# Side-chain substitutions in a minibinder against a Pasteurellaceae plasmid stabilization protein

The target is a plasmid stabilization system protein from Pasteurellaceae.

Target sequence: MVPEMPPKKYVVSPQAHTNLENIFLNVAFYTCSYQSSEKLFDELFGTFELLALFPTMGIKGNLNGTREFYKRGYRIVYEVQDEYVIILAVLHCKQNIHKE

Starting binder sequence: MSEEELIEEAKEIIRDLMRLIGYEKDPDLREQVSRYKVLLALSNNPRELFEVQSQQFFNLMYIAEFKISTEEQRKFYKRFFKTVIKFVLAERQ

Computed backbone of the complex, before any changes:
Amino acid sequence: MVPEMPPKKYVVSPQAHTNLENIFLNVAFYTCSYQSSEKLFDELFGTFELLALFPTMGIKGNLNGTREFYKRGYRIVYEVQDEYVIILAVLHCKQNIHKE
Amino acid sequence: MSEEELIEEAKEIIRDLMRLIGYEKDPDLREQVSRYKVLLALSNNPRELFEVQSQQFFNLMYIAEFKISTEEQRKFYKRFFKTVIKFVLAERQ
């Protein structure tokens, strides 16, 4: 019998922590409400927990060794390690209308 | 809530995390606590102090994530991000 090997944990990298802080602050800033940020928090962190349980649920990313999962317009970039998944970045999908 | 109350809330969150991970038994964590004690004492206003607290929390969580359950991990992140958001909203007022 092959031993169970799923990561059961997730770890938030320093970059991802910075990403999340900015995301939650921006939502709170524009809505003047921490409840909106709290809902987004629950959805994103619930997704990290899900990725820890099902590490291959995301698609292969552009960088070797990374995977990506999309939630509510956010791209979660992560990597599967032996004992955990590491959340490398949380980026707003390219909804940016900046193209001038 | 006032900025001072939120600073106390952050302090409590950090203290709870340090207790949970047994920082007293880890020389590197004890050194980190001493370093942050100095940085906190050098802070000149509520914003600087809260920024140092945020730095401390993040560094502790990076270590703690390997030692605590995912349920505890989520609870600590939720408590702290909620405090961060409230602090920013208080600054706007």

All structures and binding effects described here are computed rather than measured.

## Round 1: Y77H

Tyr77, in the binder's fourth helix, rests against the target's Val12, His17, Phe41 and Phe45. In the prediction, Y77H appears to boost binding, and the variant becomes the working design. Histidine keeps the contacts with both phenylalanines and forms a hydrogen bond to target His17. A smaller, polar ring may suit this partly polar site.

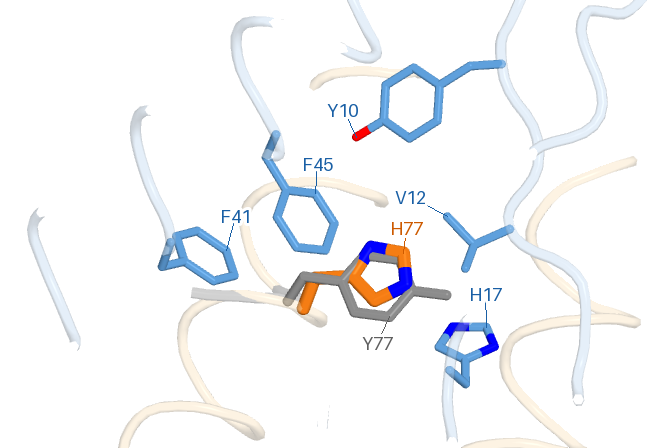
Y77H beside target Val12, His17, Phe41 and Phe45, with the old side chain gray, the new one orange and the target's residues blue. The close-ups each come from a single predicted structure, whose polar contacts are dashed; the description keeps to bonds found in a majority of the models.

## Round 2: Q73W and R74M

In the same helix, Gln73 hydrogen-bonds to the target's Lys9 and Tyr10 backbone, while Arg74 forms salt bridges with target Asp42 and Glu49 and touches Phe45. There is reason to expect that Q73W with R74M makes binding much weaker. No reliable binding pose emerges. Lost polar contacts or tryptophan's bulk could be responsible, but the effects cannot be separated.

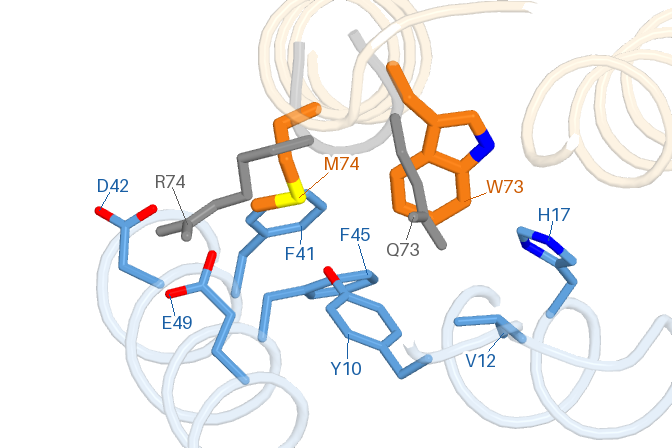
Q73W and R74M near target Tyr10, Asp42, Phe45 and Glu49.

## Round 3: Q73R and H77L

Q73R lengthens and charges the side chain lying against target Tyr10, and H77L replaces the ring bonded to target His17. The predicted result is a large loss relative to the working design. The binder again has no dependable placement. Leucine cannot reproduce histidine's hydrogen bond, and arginine may be unwelcome near target Lys9, though neither is tested alone.

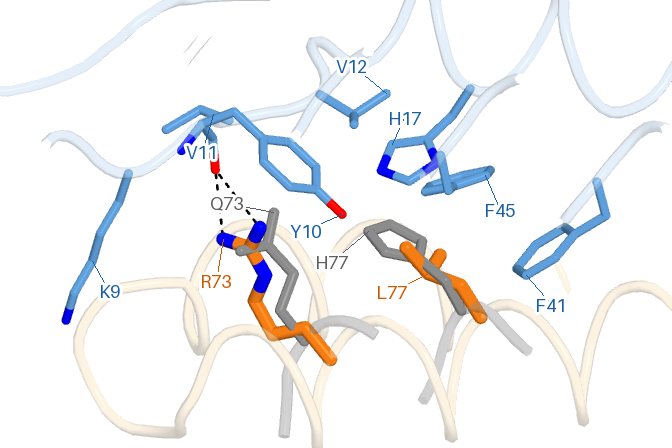
Q73R and H77L near target Lys9, Tyr10, His17 and Phe41.

## Round 4: R74E

R74E reverses the charge of the arginine paired with target Asp42 and Glu49. It leaves the binder's modelled hold on the target far looser. The salt bridges disappear and the new carboxylate lies close to that of Glu49, so repulsion from this acidic patch is the likely cause.

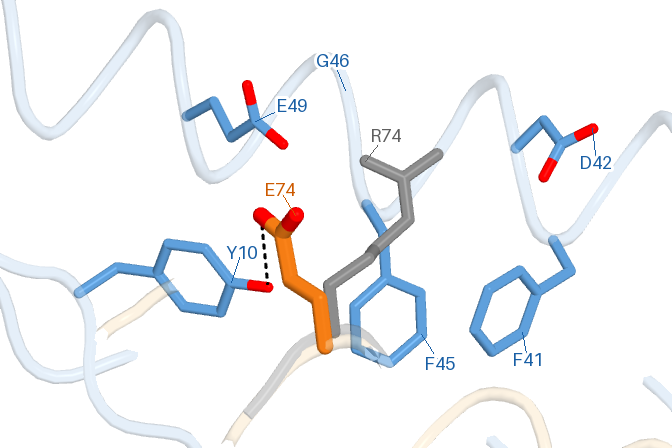
R74E with target Asp42, Phe45 and Glu49.

## Round 5: R74Y

R74Y puts a neutral aromatic ring in place of the same arginine, whose partners include target Phe45 as well as the acids. Predicted binding improves, and the substitution is carried forward. Tyrosine lies against target Phe41 and Phe45 and hydrogen-bonds to Asp42. Positive charge is evidently dispensable here, probably because the ring covers nonpolar surface while the hydroxyl still engages an acid.

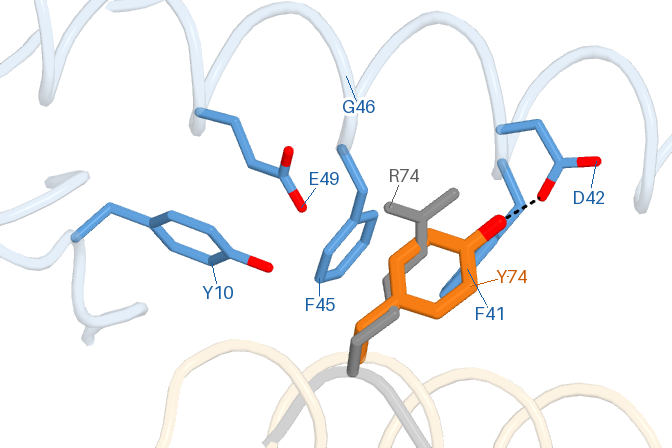
R74Y with target Phe41, Asp42, Phe45 and Glu49.

## Round 6: K78R

Lys78, a turn further along helix 4, lies across target Phe41 and forms salt bridges with Glu38 and Asp42. The K78R variant behaves as a poorer binder in the prediction. Arginine retains the charge and all the same partners, so the contacts do not explain the loss.

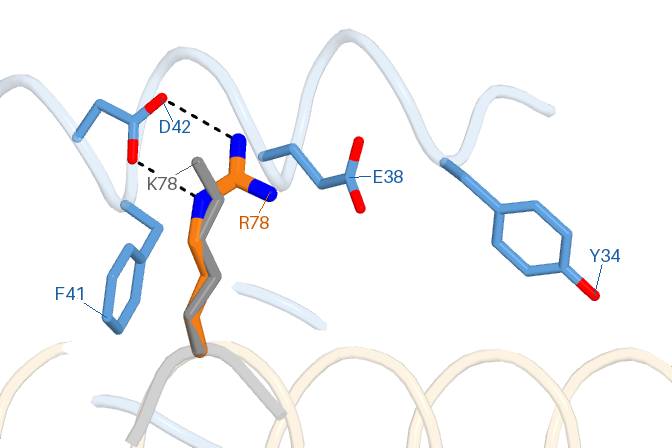
K78R with target Glu38, Phe41 and Asp42.

## Round 7: V88L

Val88, near the end of helix 4, touches target Leu25. By the calculation, V88L appears to compromise binding. Leucine finds no new partner, and in helix 3 the binder's Phe58 loses target Pro14 and Thr18 while Glu65 loses its bond to His17. The longer side chain may nudge the binder out of position.

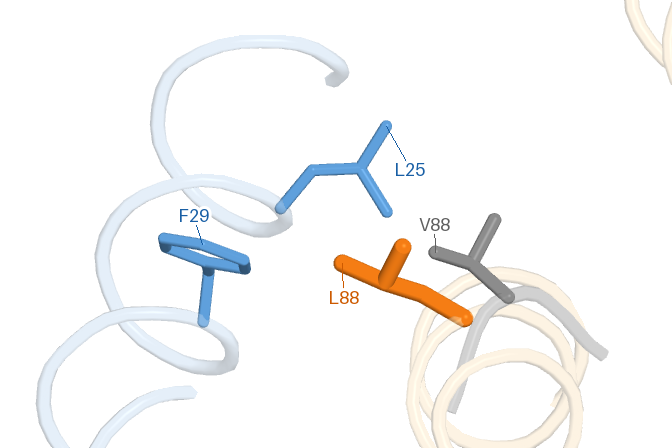
V88L with target Leu25 and Phe29.

## Round 8: E65A and K86L

Glu65, in helix 3, lies against target Val11 and Val12 and hydrogen-bonds to Lys9, His17 and the Val12 backbone. Lys86, in helix 4, touches target Tyr34. E65A with K86L is expected to make binding stronger, and both enter the working design.

Alanine keeps the Val11 contact and leucine stays on Tyr34, while the backbones of binder Phe66 and Ile68 gain hydrogen bonds to target Tyr84 and Lys9, respectively. A small residue may let the binder settle against the target's strands, and leucine may suit the aromatic ring, but neither can be credited alone.

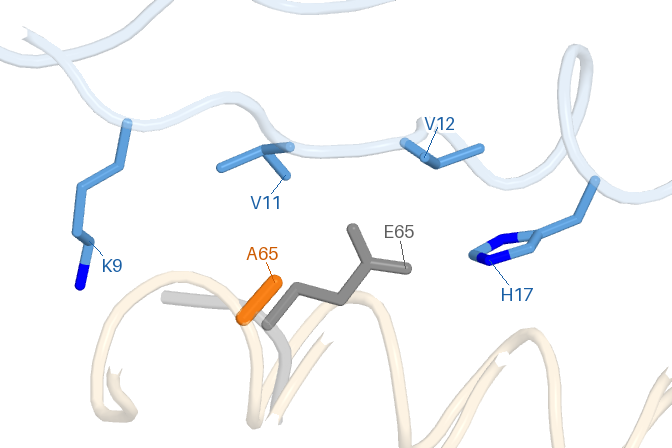
E65A with target Lys9, Val11, Val12 and His17.

## Round 9: I85V

I85V trims a carbon from the helix 4 side chain that meets target Tyr34 and Ser37. The computed result is near parity with the working design, which keeps isoleucine. Valine preserves both contacts and also touches target Phe24, suggesting that either branched side chain fits.

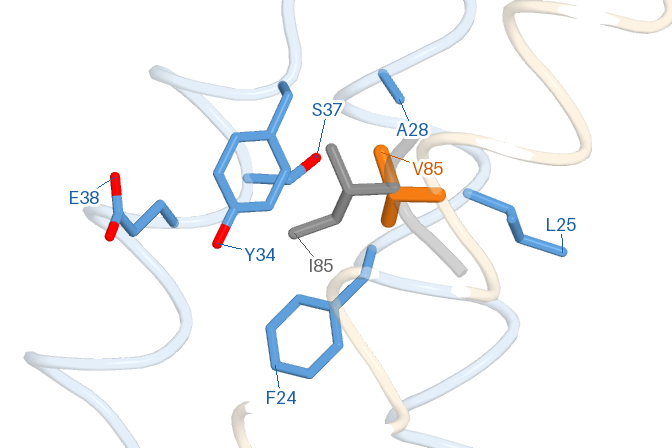
I85V with target Phe24, Tyr34 and Ser37.

## Round 10: F81M and L89E

Phe81, in the middle of helix 4, nestles among the target's His17, Leu20, Glu21, Phe24, Phe41 and Phe45. Binder Leu89 covers target Ala28, Cys32 and Tyr34. Together, F81M and L89E leave the predicted hold much looser. Methionine no longer reaches His17, Leu20 or Phe45, and glutamate only grazes Ala28 and Tyr34. Both sites lose nonpolar packing, and either could account for the decline.

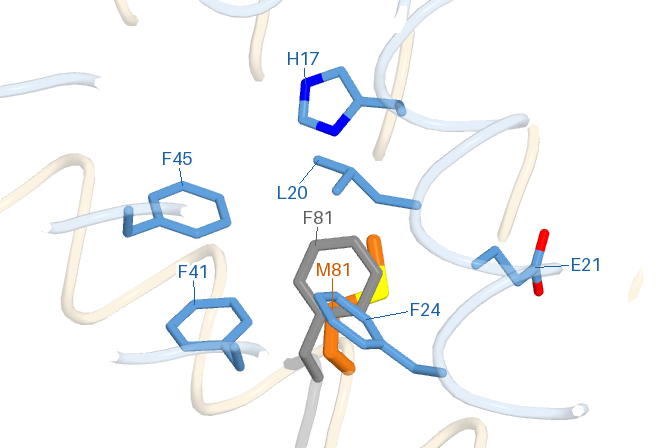
F81M with target His17, Leu20, Phe24, Phe41 and Phe45.

## Round 11: T70N

Thr70, at the start of helix 4, touches target Tyr10 and Glu49. With T70N, predicted binding deteriorates. Asparagine adds hydrogen bonds to target Glu49 and the backbones of Lys8 and Tyr10, but binder Ser54 loses its bond to target Glu21, and binder Phe66 its bond to target Tyr84. The local gains may come at the expense of the wider fit.

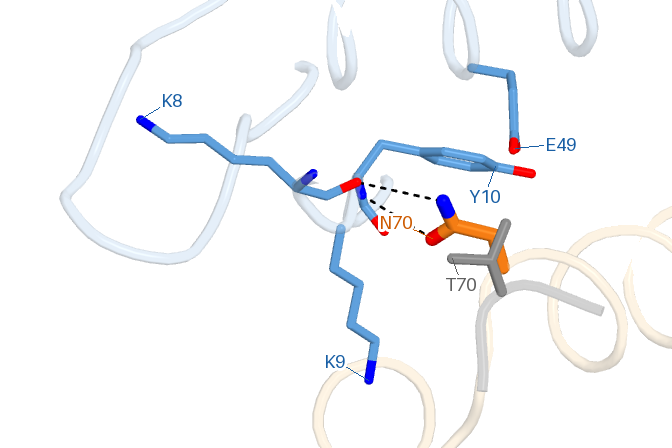
T70N with target Lys8, Lys9, Tyr10 and Glu49.

## Round 12: Y74F and K78V

Y74F removes the hydroxyl bonded to target Asp42, and K78V removes the charge paired with target Glu38 and Asp42. The variant is modelled as a severely compromised binder. Its pose shifts, and neither new side chain stays in contact with the target. Giving up both links to the acidic patch plausibly unseats helix 4.

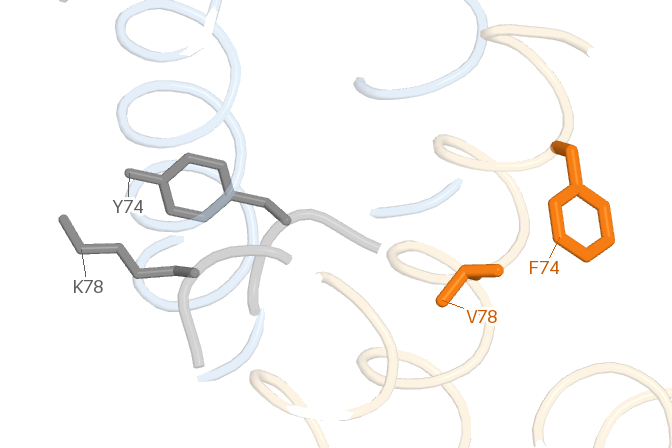
Y74F and K78V, with the earlier binder laid onto the variant's pose.

## Round 13: Q73V and Y74F

Here Y74F is paired with Q73V, which replaces the amide bonded to the backbone of target Tyr10. In the prediction, the pair appears to weaken binding. Valine still touches Tyr10, and phenylalanine still meets target Phe41 and Phe45, but both hydrogen bonds are gone, which probably explains the decline. The milder loss than in round 12 hints that binder Lys78 helps hold the pose.

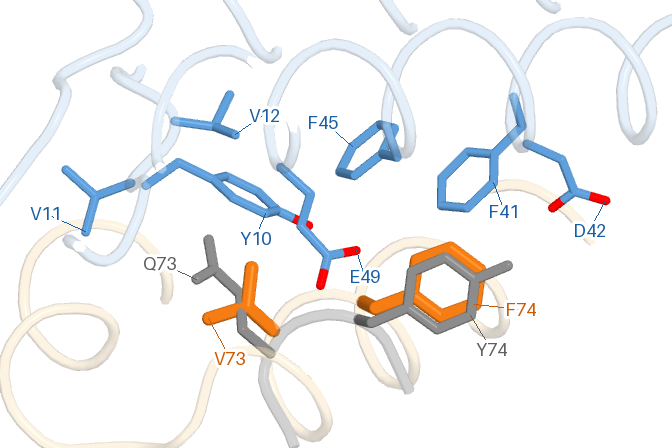
Q73V and Y74F with target Tyr10, Phe41, Asp42 and Phe45.

## Round 14: K78Y

K78Y alone exchanges the lysine bridging target Glu38 and Asp42 for an aromatic residue. It is expected to make binding far weaker, and no trustworthy pose is found. Loss of the salt bridges is a likely cause, though the result with arginine suggests that lysine's shape matters along with its charge.

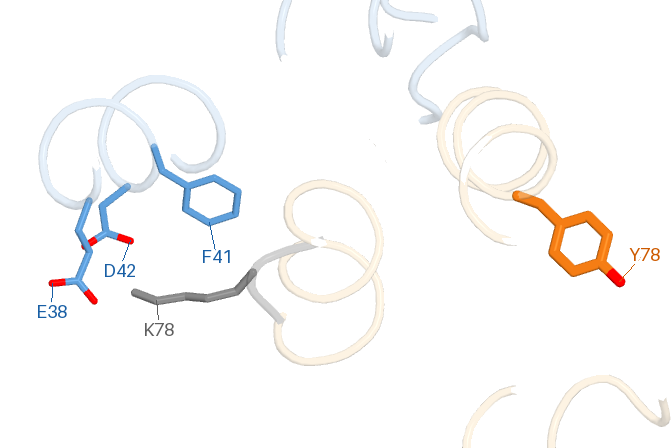
K78Y laid onto the earlier design's pose, with target Glu38, Phe41 and Asp42.

## Round 15: A65L

A65L enlarges the helix 3 residue that touches target Val11. The predicted result is a large loss. Leucine still reaches only Val11, while binder Ser54 and Phe58 leave target Glu21 and binder Gln73 no longer rests on Tyr10. Branched bulk here probably disturbs how the binder sits against the target's strand.

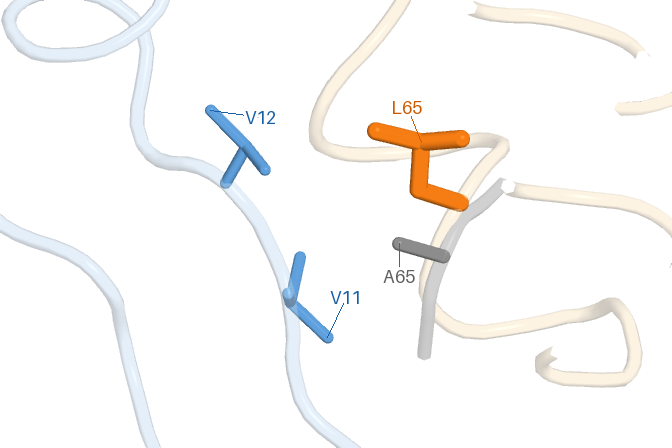
A65L with target Val11 and Val12.

## Round 16: F81H and V84F

F81H puts a polar ring into the largely hydrophobic pocket around target Leu20, Phe24, Phe41 and Phe45, and V84F enlarges a nearby side chain on target Leu25. The pair leaves the modelled hold looser. His81 hydrogen-bonds to target Ser37 but loses several partners, including Leu20 and Phe45, while the new Phe84 adds target Glu21. A poorly filled pocket would fit both this round and round 10, although neither isolates position 81.

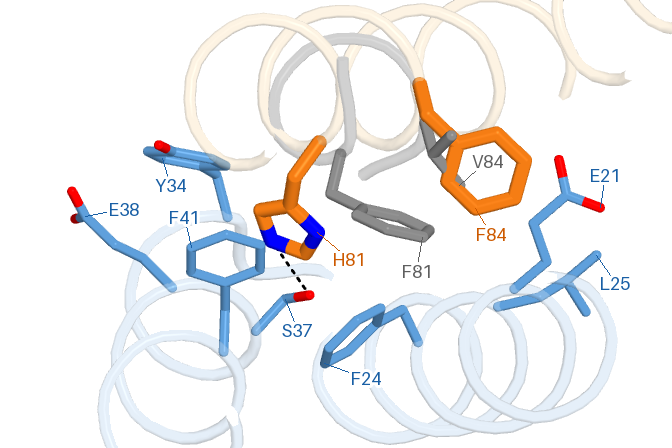
F81H and V84F with target Glu21, Phe24, Leu25, Ser37 and Phe41.

## Round 17: R92K

Arg92, at the binder's C-terminal end, touches target Phe29 and Cys32 and hydrogen-bonds to the Phe29 backbone. With R92K, predicted binding is essentially unchanged, and arginine is retained. Lysine makes the same contacts, so either long, basic side chain seems adequate.

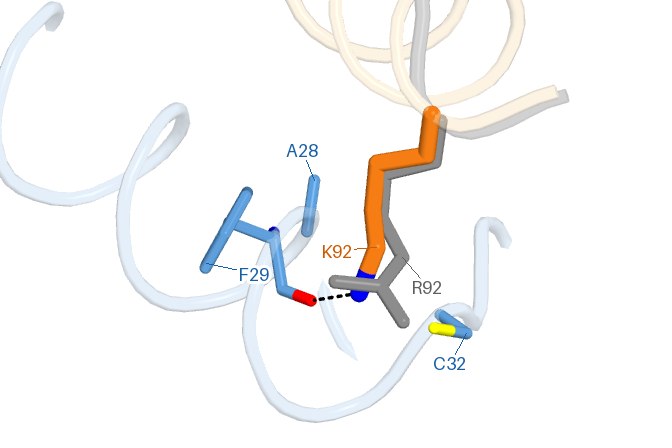
R92K with target Ala28, Phe29 and Cys32.

## Round 18: F58K and V88G

Phe58, in helix 3, lies on target His17 and Glu21, and binder Val88 touches target Leu25, Ala28 and Phe29. The variant carrying F58K and V88G is modelled as an improved binder and becomes the working design.

Lys58 runs along target Pro14 and His17, hydrogen-bonds to Thr18 and forms a salt bridge with Glu21. Gly88 scarcely meets the target, and binder His77 loses its bond to His17. Lysine plausibly matches this polar surface better than phenylalanine, but the room freed by glycine may also contribute.

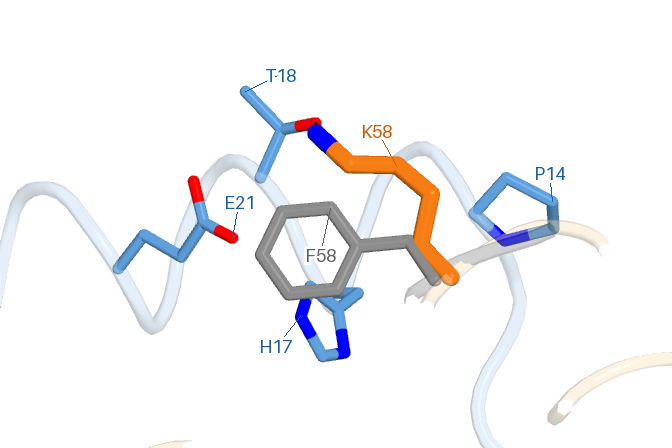
F58K with target Pro14, His17, Thr18 and Glu21.

## Round 19: L89F

Leu89 now rests on target Ala28, Phe29 and Tyr34. By the calculation, L89F appears roughly neutral, so leucine stays. The ring meets the same partners, while binder Ile85 loses target Ser37 and binder Leu86 loses Tyr34. The added bulk seems to be tolerated without benefit.

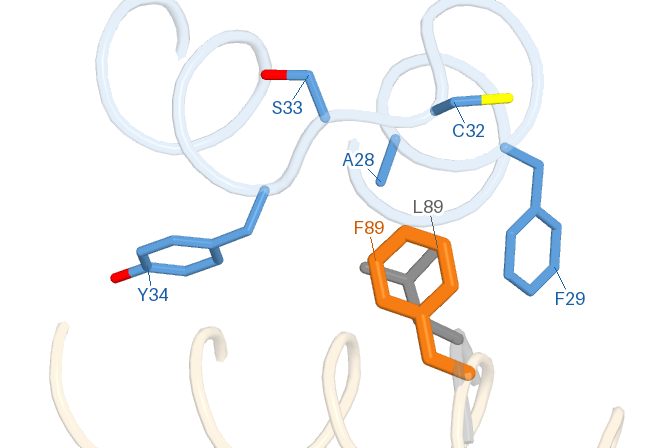
L89F with target Ala28, Phe29 and Tyr34.

## The final design and the target's preferences

The best design is that of round 18. It carries F58K, E65A, R74Y, Y77H, K86L and V88G, and is predicted to bind far better than the starting design, with a confidently modelled interface.

Final binder sequence: MSEEELIEEAKEIIRDLMRLIGYEKDPDLREQVSRYKVLLALSNNPRELFEVQSQQFKNLMYIAAFKISTEEQYKFHKRFFKTVILFGLAERQ

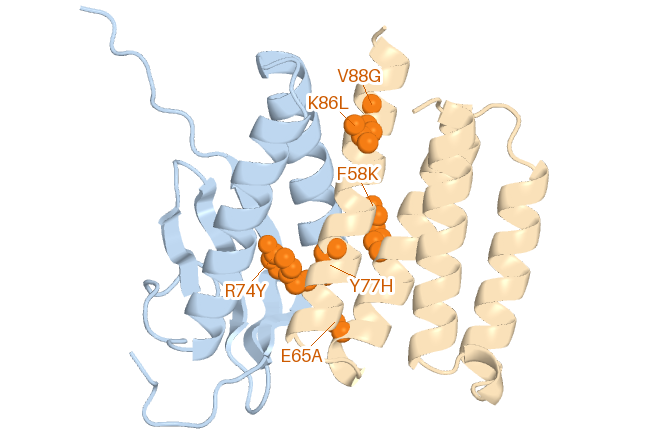
The final complex, with the target pale blue, the binder pale orange and side chains that differ from the start as orange spheres.

The predictions favor a nonpolar core along the binder's helix 4. Phe81 fills the pocket formed by target Leu20, Phe24, Phe41 and Phe45, with binder His77 and Tyr74 adjoining it. Further along, isoleucine or valine at binder position 85 and leucine or phenylalanine at 89 suit the surface around target Tyr34, and either arginine or lysine serves at 92.

Around this core, the predictions favor specific polar partners: binder Tyr74 and Lys78 for target Asp42 and Glu38, and binder Gln73 for the backbone of target Tyr10. They also favor lysine at binder position 58, leucine at 86 and small residues at 65 and 88, although these gains come only from paired substitutions.

The predictions argue against an acid at binder position 74, replacing Lys78, asparagine at 70, and leucine at 65 or 88. Less certainly, they argue against a smaller or polar residue at 81, an acid at 89, and removing the hydrogen-bonding groups at 73 and 74.